Engineer: The target is a peptidase inhibitor I78 family protein from Palleronia, possibly a single domain of it.

Target sequence: MTNPIRFALVLSALGLAGCVDDTDMSSAAPDLVSQGEMPRFCRGAAAEEFSARPMDVITLPAEPDQGMYTVPGQIDDLFFYCTFSAEGRLVGVDRA

Starting nanobody: EVQLVESGGGLVQAGGSLRLSCVASGIIVEYYLLAWYRQPPGNERDWVATIYEDITKYADSVKGRFTVSRDNAKNTLYLQMNSLEPEDTATYYCWDMTNRIWGQGTLVTVSS

Predicted complex (target, then binder):
């Protein structure tokens, strides 16, 4: 487990309004993503972050990057990277 | 080491055409997202076109005039530019998103 729960971010990803406990929280499977599944999860996360439809999102295979994984992607003229921890937790979605 | 080398830029009259080339080494162009960007004098780089597998995408300002393509046997990315306008004047770069590598650029000047 041990994913560092960024209290606000993880809670936002679960769709709750910041009044949840920070114990277990976590549903098990969705918090840790295998490398092969990272592009699919990145597509969904980027679509939400940038208010786009998932079908309009290009994501590439995850590549190891300094002990983590990086998924490059594009929506229209916007390029972004999703970052996953070594264990497979989505850390962030950032404009390139 | 990944390298991208652009060529084909030059001076052209408005309404004219040019084809830019980007020769890659260190990657196989077929498997990577490659894009063309351009930087007009004194401005930021703007996205122009993308190719990834069978997907191509274009900025609105160039749709219908520009075509991105690749030749896998020559490991080369192309940008065919037709109906050129003075606003297309820029240094054109190819970009490998995965490796975060830019080419050196090739200058296109469109005179009116």

Where is the site?

Analyst: It spans strands carrying target Pro72, Gln74, Phe79 and Tyr81, and loops carrying Ile58 and Leu60, with acidic residues including Glu63 and Asp65. All structures and binding outcomes here are computed, not measured. Numbering is sequential along each chain, with no antibody scheme, and the parent is the best design so far.

Engineer: In the binder, Thr98 grazes target Leu60, Glu63 and Pro72, while Arg100 forms a salt bridge with target Asp65 and rests on Tyr81. Is T98S+R100S likely to strengthen binding?

Analyst: No, it is predicted to weaken it. Ser100 hydrogen-bonds to target Tyr81, but the salt bridge goes, as does binder Met97's packing against that ring. Serine is probably too short to replace arginine.

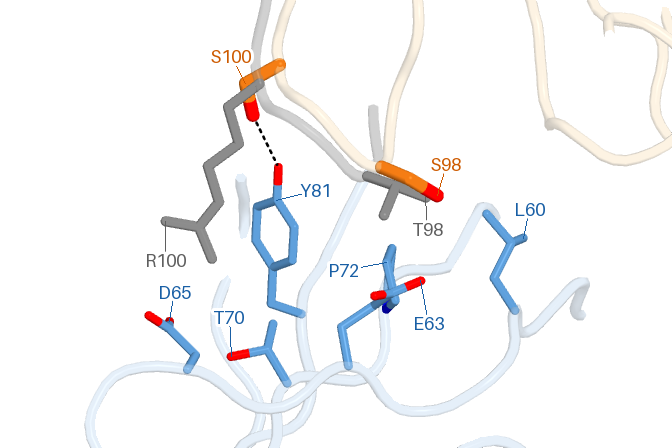
T98S+R100S near target Glu63, Asp65 and Tyr81, with old side chains gray, new ones orange and target residues blue. Dashes in these pictures mark polar contacts in a single prediction; the description keeps to bonds found in a majority of the models.

Engineer: Binder Tyr31 has no stable contact, Tyr52 lies against target Ile58 and Leu60, and Met97 meets target Pro72, Gly73, Phe79, Phe80 and Tyr81. Does Y31D+Y52F+M97F weaken or strengthen the predicted association?

Analyst: It weakens it greatly in the model, leaving no reliable pose. A rigid ring may fit poorly at 97, though the mutations cannot be separated.

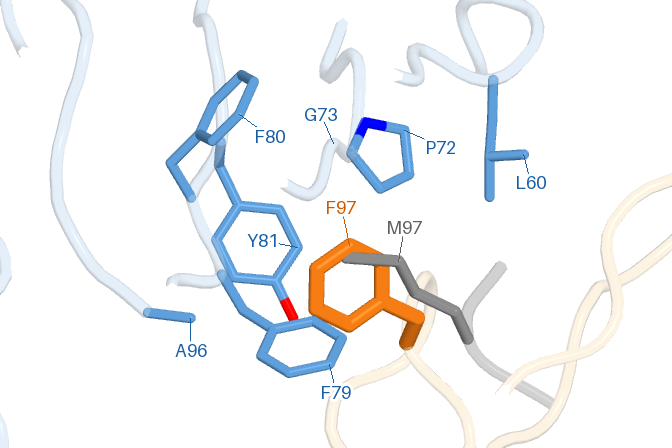
M97F among target Pro72, Phe79 and Tyr81.

Engineer: Y52M+W95L replaces the binder's rings against target Ile58 and Leu60, and against Phe79. Does it strengthen modelled binding?

Analyst: No, predicted binding gets much weaker, and the binder's placement becomes uncertain. Flat aromatic faces may provide packing that these replacements cannot.

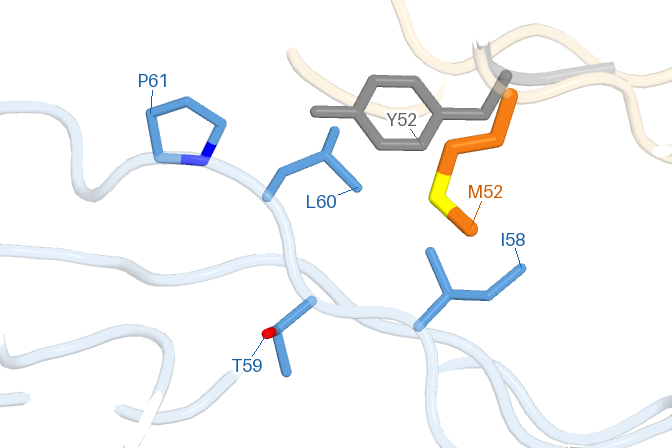
Y52M overlaid on the parent's pose, near target Ile58 and Leu60.

Engineer: Y31D+T56L+M97L changes two binder residues without lasting contacts, plus the methionine lying by target Pro72, Phe79 and Tyr81. Does it disrupt the modelled association?

Analyst: No, predicted association is strongly promoted, and this becomes the parent. Leu97 keeps the backbone hydrogen bond to target Tyr81 and the packing, except against Phe80. Binder Ile55 now meets target Ile58, and Thr98 settles against target Pro72. Asp31 and Leu56 make no stable contact, so a better fit of the less flexible leucine is a plausible but unproven cause.

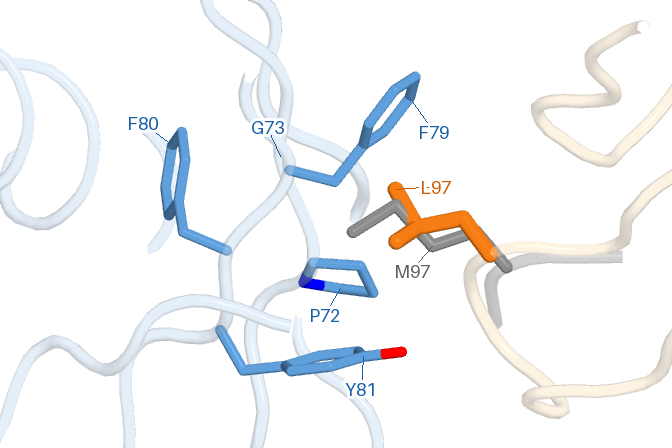
M97L beside target Pro72, Phe79, Phe80 and Tyr81.

Engineer: Binder Leu33 touches target Leu60, while Ala35 has no steady partner. Tighter or looser predicted binding after L33Q+A35I?

Analyst: Much looser, by prediction. Gln33 keeps target Leu60 and hydrogen-bonds to Gln74, and Ile35 reaches target Phe79, but binder Tyr52 loses target Ile58. Burying a polar amide or adding bulk may cost more than the new contacts return.

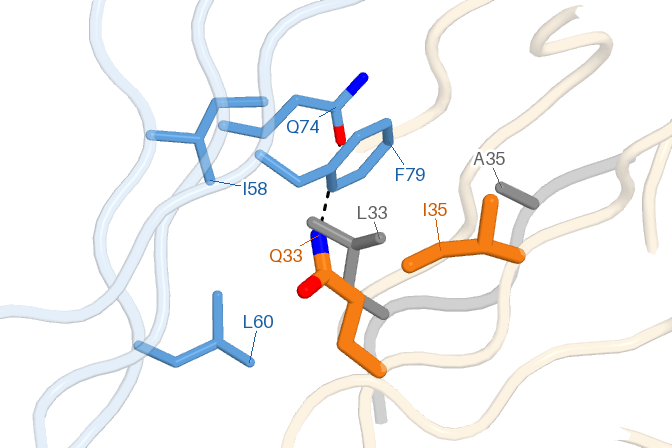
L33Q+A35I near target Leu60, Gln74 and Phe79.

Engineer: In this parent, Thr98 rests on target Pro72, and Arg100 on target Tyr81, without its earlier salt bridge. True or false: T98W+R100M is expected to outperform the parent.

Analyst: False, it is expected to underperform badly, with no dependable pose. Tryptophan may be too bulky, or arginine's charge may be missed.

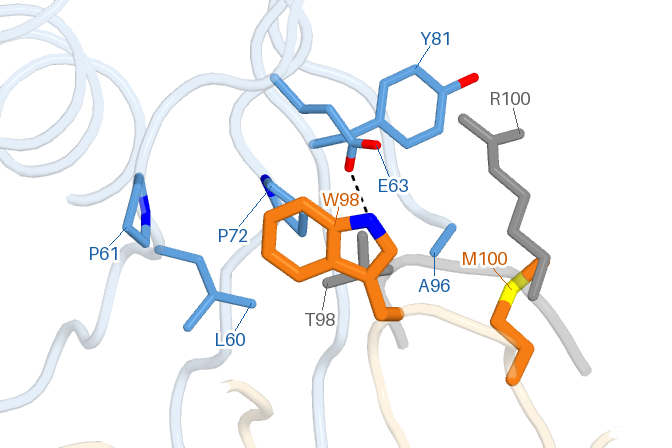
T98W+R100M near target Glu63, Pro72 and Tyr81.

Engineer: Y52G+R100I changes the binder's tyrosine on target Ile58 and Leu60, and its arginine on Tyr81. Is it likely to strengthen binding?

Analyst: No, binding is predicted to weaken sharply, and no clear pose emerges. Glycine probably leaves that hydrophobic patch uncovered, though R100I may contribute.

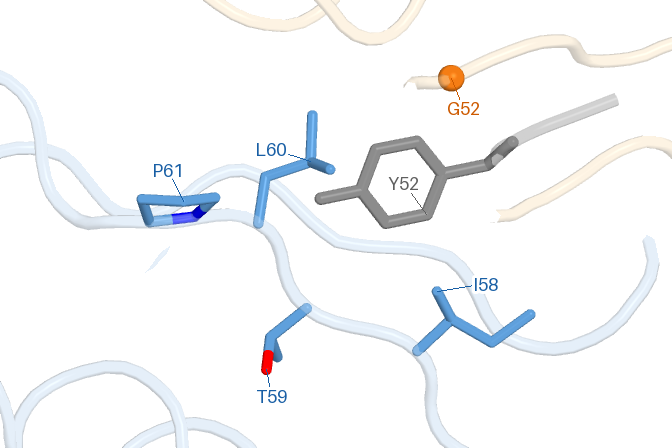
Y52G beside target Ile58 and Leu60.

Engineer: Binder Tyr52 covers that same patch, Trp95 meets target Phe79, and Leu97 nestles among target Pro72, Gly73, Phe79 and Tyr81. Does Y52F+W95Y+L97Y weaken or strengthen the computed association?

Analyst: It weakens predicted association severely, with no trustworthy placement. Tyrosine may crowd position 97, as phenylalanine might, but both of those mutants also carry Y52F.

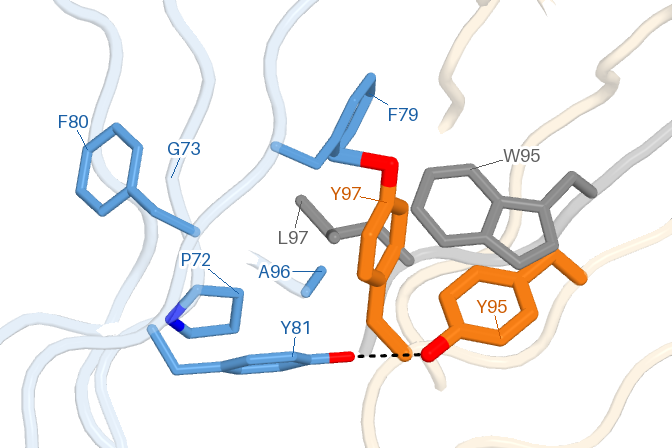
W95Y+L97Y near target Pro72, Phe79 and Tyr81.

Engineer: Binder Lys57 leans on target Ile58, and Arg100 on target Tyr81. Does K57R+R100N strengthen modelled binding?

Analyst: No, predicted binding gets far weaker. Arg57 preserves its contact, whereas Asn100 only brushes target Tyr81. That suggests, without isolating it, a cost to shortening residue 100.

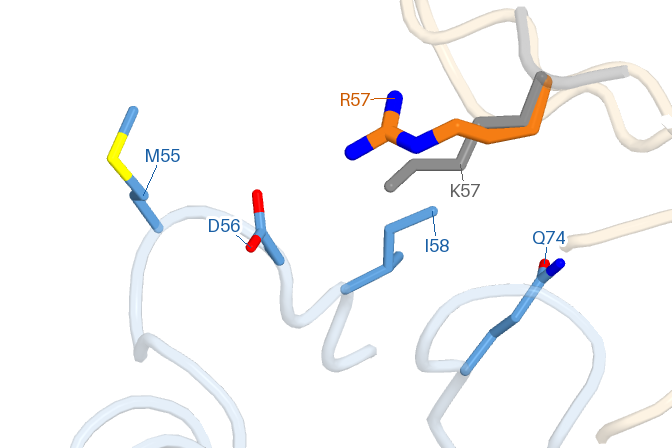
K57R near target Asp56 and Ile58.

Engineer: Binder Thr50 touches and hydrogen-bonds to target Gln74, while Trp95 and Leu97 share target Phe79. Does T50S+W95L+L97R disrupt the modelled association?

Analyst: Yes, predicted association is badly disrupted, and the pose is unresolved. Putting a charge into the largely nonpolar surroundings of 97 is one plausible cause, and losing the tryptophan is another.

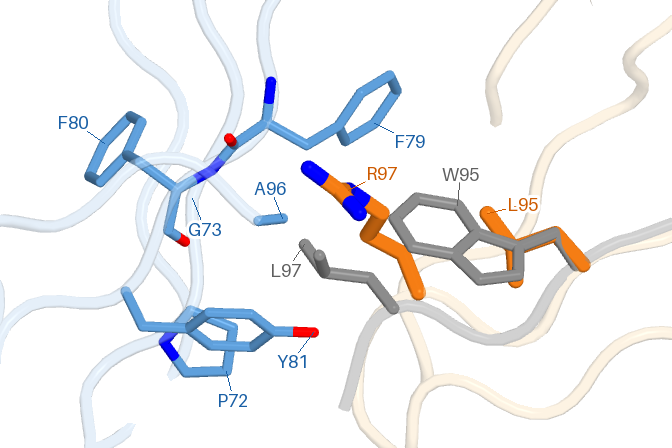
W95L+L97R overlaid on the parent's pose, near target Phe79 and Tyr81.

Engineer: Binder Leu33 and Tyr52 share target Leu60, and Leu97 lies by target Pro72 and Gly73. Tighter or looser predicted binding after L33F+Y52L+L97I?

Analyst: Far looser, in the model. Phe33 adds target Gln74 and Phe79, but Leu52 loses target Ile58 and Ile97 loses target Gly73. Binder Ile55 and Thr98 also lose their packing. All the replacements are hydrophobic, so shape seems to matter too.

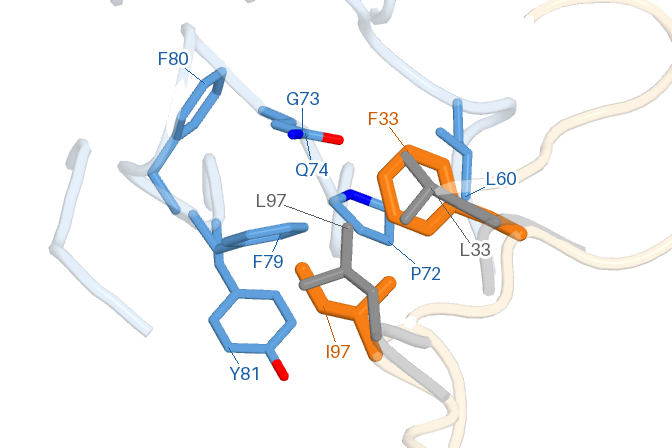
L33F+L97I near target Leu60, Gly73 and Phe79.

Engineer: Y52Q+W95H changes the binder's rings against target Ile58, Leu60 and Phe79. True or false: this mutant is expected to outperform the parent.

Analyst: False, it is predicted to fall far short, without a credible pose. Smaller, more polar side chains probably cover those hydrophobic residues poorly.

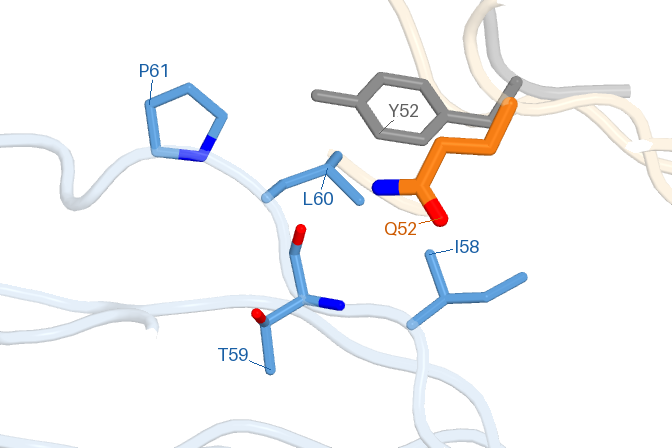
Y52Q overlaid on the parent's pose, beside target Ile58 and Leu60.

Engineer: Binder Ile28 has no stable contact, and Thr98 sits against target Pro72. Is I28D+T98R likely to strengthen binding?

Analyst: Yes, that is the prediction, and both mutations carry forward. Arg98 lies against target Leu60, Glu63 and Pro72, forms a salt bridge with Glu63, and hydrogen-bonds to the backbone of Pro61. Binder Asp28 finds no steady partner, so arginine's reach and charge are the likelier explanation.

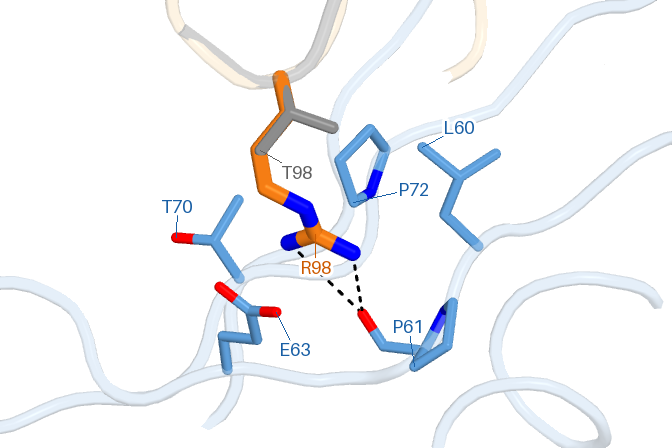
T98R near target Pro61, Glu63 and Pro72.

Engineer: Binder Thr50 hydrogen-bonds to target Gln74, while Asn99 has no lasting contact. Does T50N+N99H weaken or strengthen the computed association?

Analyst: It strengthens predicted association, giving a new parent. Asn50 keeps the hydrogen bond and reaches target Phe79, while His99 makes no stable contact. Binder Leu33 gains target Gln74 and Phe79, although binder Trp47, Lys57 and Arg98 lose target Asp76, Ile58 and Leu60, respectively. Closer packing around Phe79 may outweigh those losses, but neither mutation is isolated.

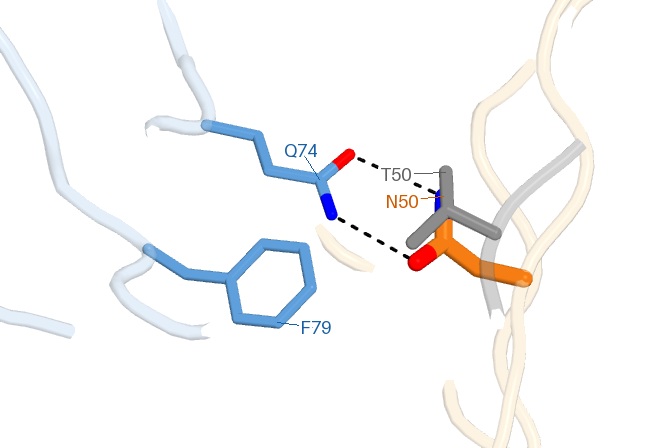
T50N beside target Gln74 and Phe79.

Engineer: Binder Tyr52 still covers target Ile58 and Leu60, and Leu97 still meets target Pro72, Gly73, Phe79 and Tyr81. Does Y52F+L97R strengthen modelled binding?

Analyst: No, predicted binding gets much weaker, with no settled pose. Burying arginine is probably costly, although losing the tyrosine hydroxyl could also matter.

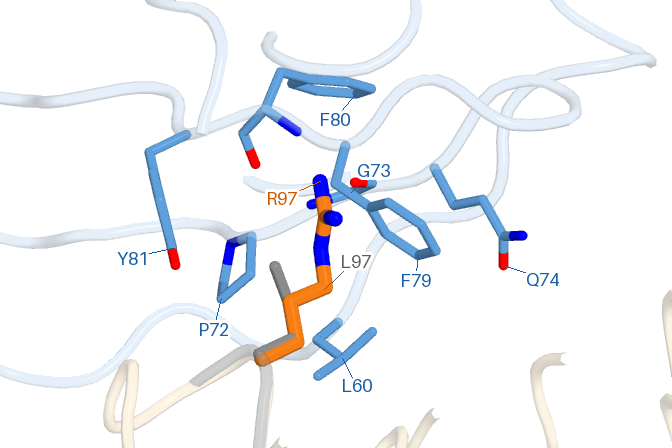
L97R overlaid on the parent's pose, near target Pro72, Phe79 and Tyr81.

Engineer: Binder Asn50 contacts target Gln74 and Phe79. Arg98 pairs with target Glu63 and now hydrogen-bonds to the backbones of Pro61 and Thr70. Does N50S+R98K disrupt the computed association?

Analyst: Yes, a large disruption is predicted. Ser50 retains its hydrogen bond but loses target Phe79. Lys98 touches target Glu63 and Pro72 without the salt bridge or backbone bonds, suggesting that charge alone cannot replace arginine's branched, hydrogen-bonding tip. Binder Trp47 and Lys57 regain their lost contacts, apparently without compensating.

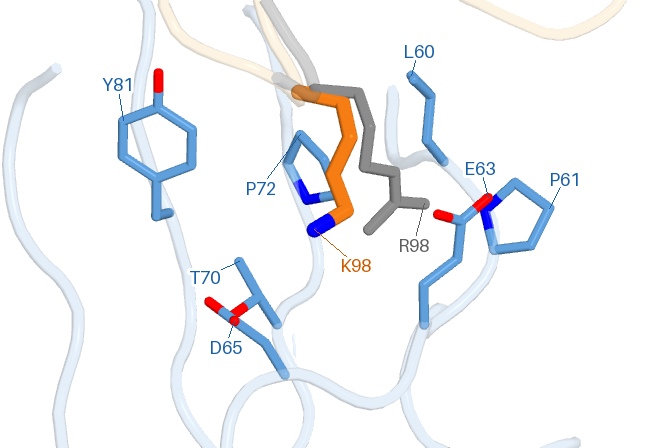
R98K near target Pro61, Glu63 and Thr70.

Engineer: Binder Trp95 now rests on target Phe79 and Ala96, and Arg100 on target Tyr81. Tighter or looser predicted binding after W95F+R100N?

Analyst: Much looser, by prediction. Both replacements merely skim target Tyr81, although binder Lys57 regains target Ile58. The smaller side chains probably cannot reach their former partners well.

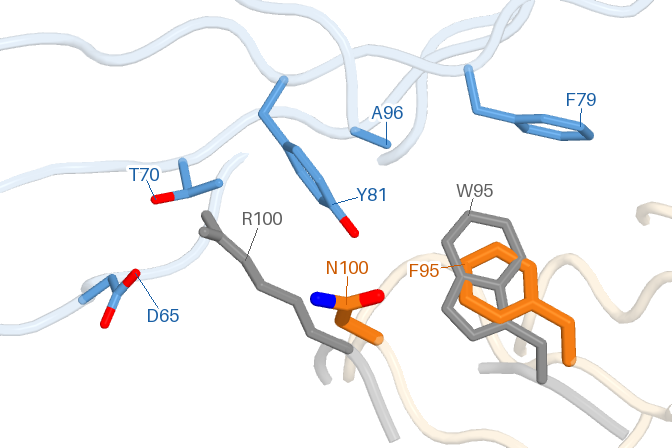
W95F+R100N near target Phe79, Tyr81 and Ala96.

Engineer: Which design is best overall?

Analyst: The one carrying I28D+Y31D+T50N+T56L+M97L+T98R+N99H. It is predicted to bind far better than the start, with a confidently modelled interface.

Final sequence: EVQLVESGGGLVQAGGSLRLSCVASGIDVEDYLLAWYRQPPGNERDWVANIYEDILKYADSVKGRFTVSRDNAKNTLYLQMNSLEPEDTATYYCWDLRHRIWGQGTLVTVSS

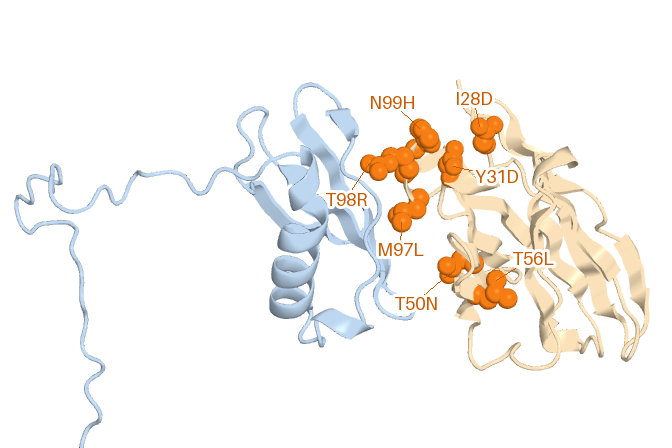
The final complex, with the target pale blue, the binder pale orange and side chains that differ from the start as orange spheres.

Engineer: What does this target want from a binder?

Analyst: The predictions favor closely fitted hydrophobic packing. Binder Leu33, Trp47, Trp95 and Leu97 surround target Phe79, while binder Tyr52 and Ile55 cover the patch formed by target Ile58 and Leu60. Leucine is the favored shape at 97, where there is also a backbone hydrogen bond to target Tyr81.

For polar residues, they favor asparagine at 50 to reach target Gln74 and Phe79, arginine at 98 for target Glu63 and nearby backbone, and arginine at 100 to lie against target Tyr81. The mutations at 28, 31, 56 and 99 have no clear contact role.

They disfavor mutants with a ring or a charge at 97, replacements for binder Tyr52 or Trp95, or shorter side chains at 100. Because every mutant combines mutations, these preferences are inferences. Extra contacts alone do not ensure better predicted binding, particularly when existing packing is lost.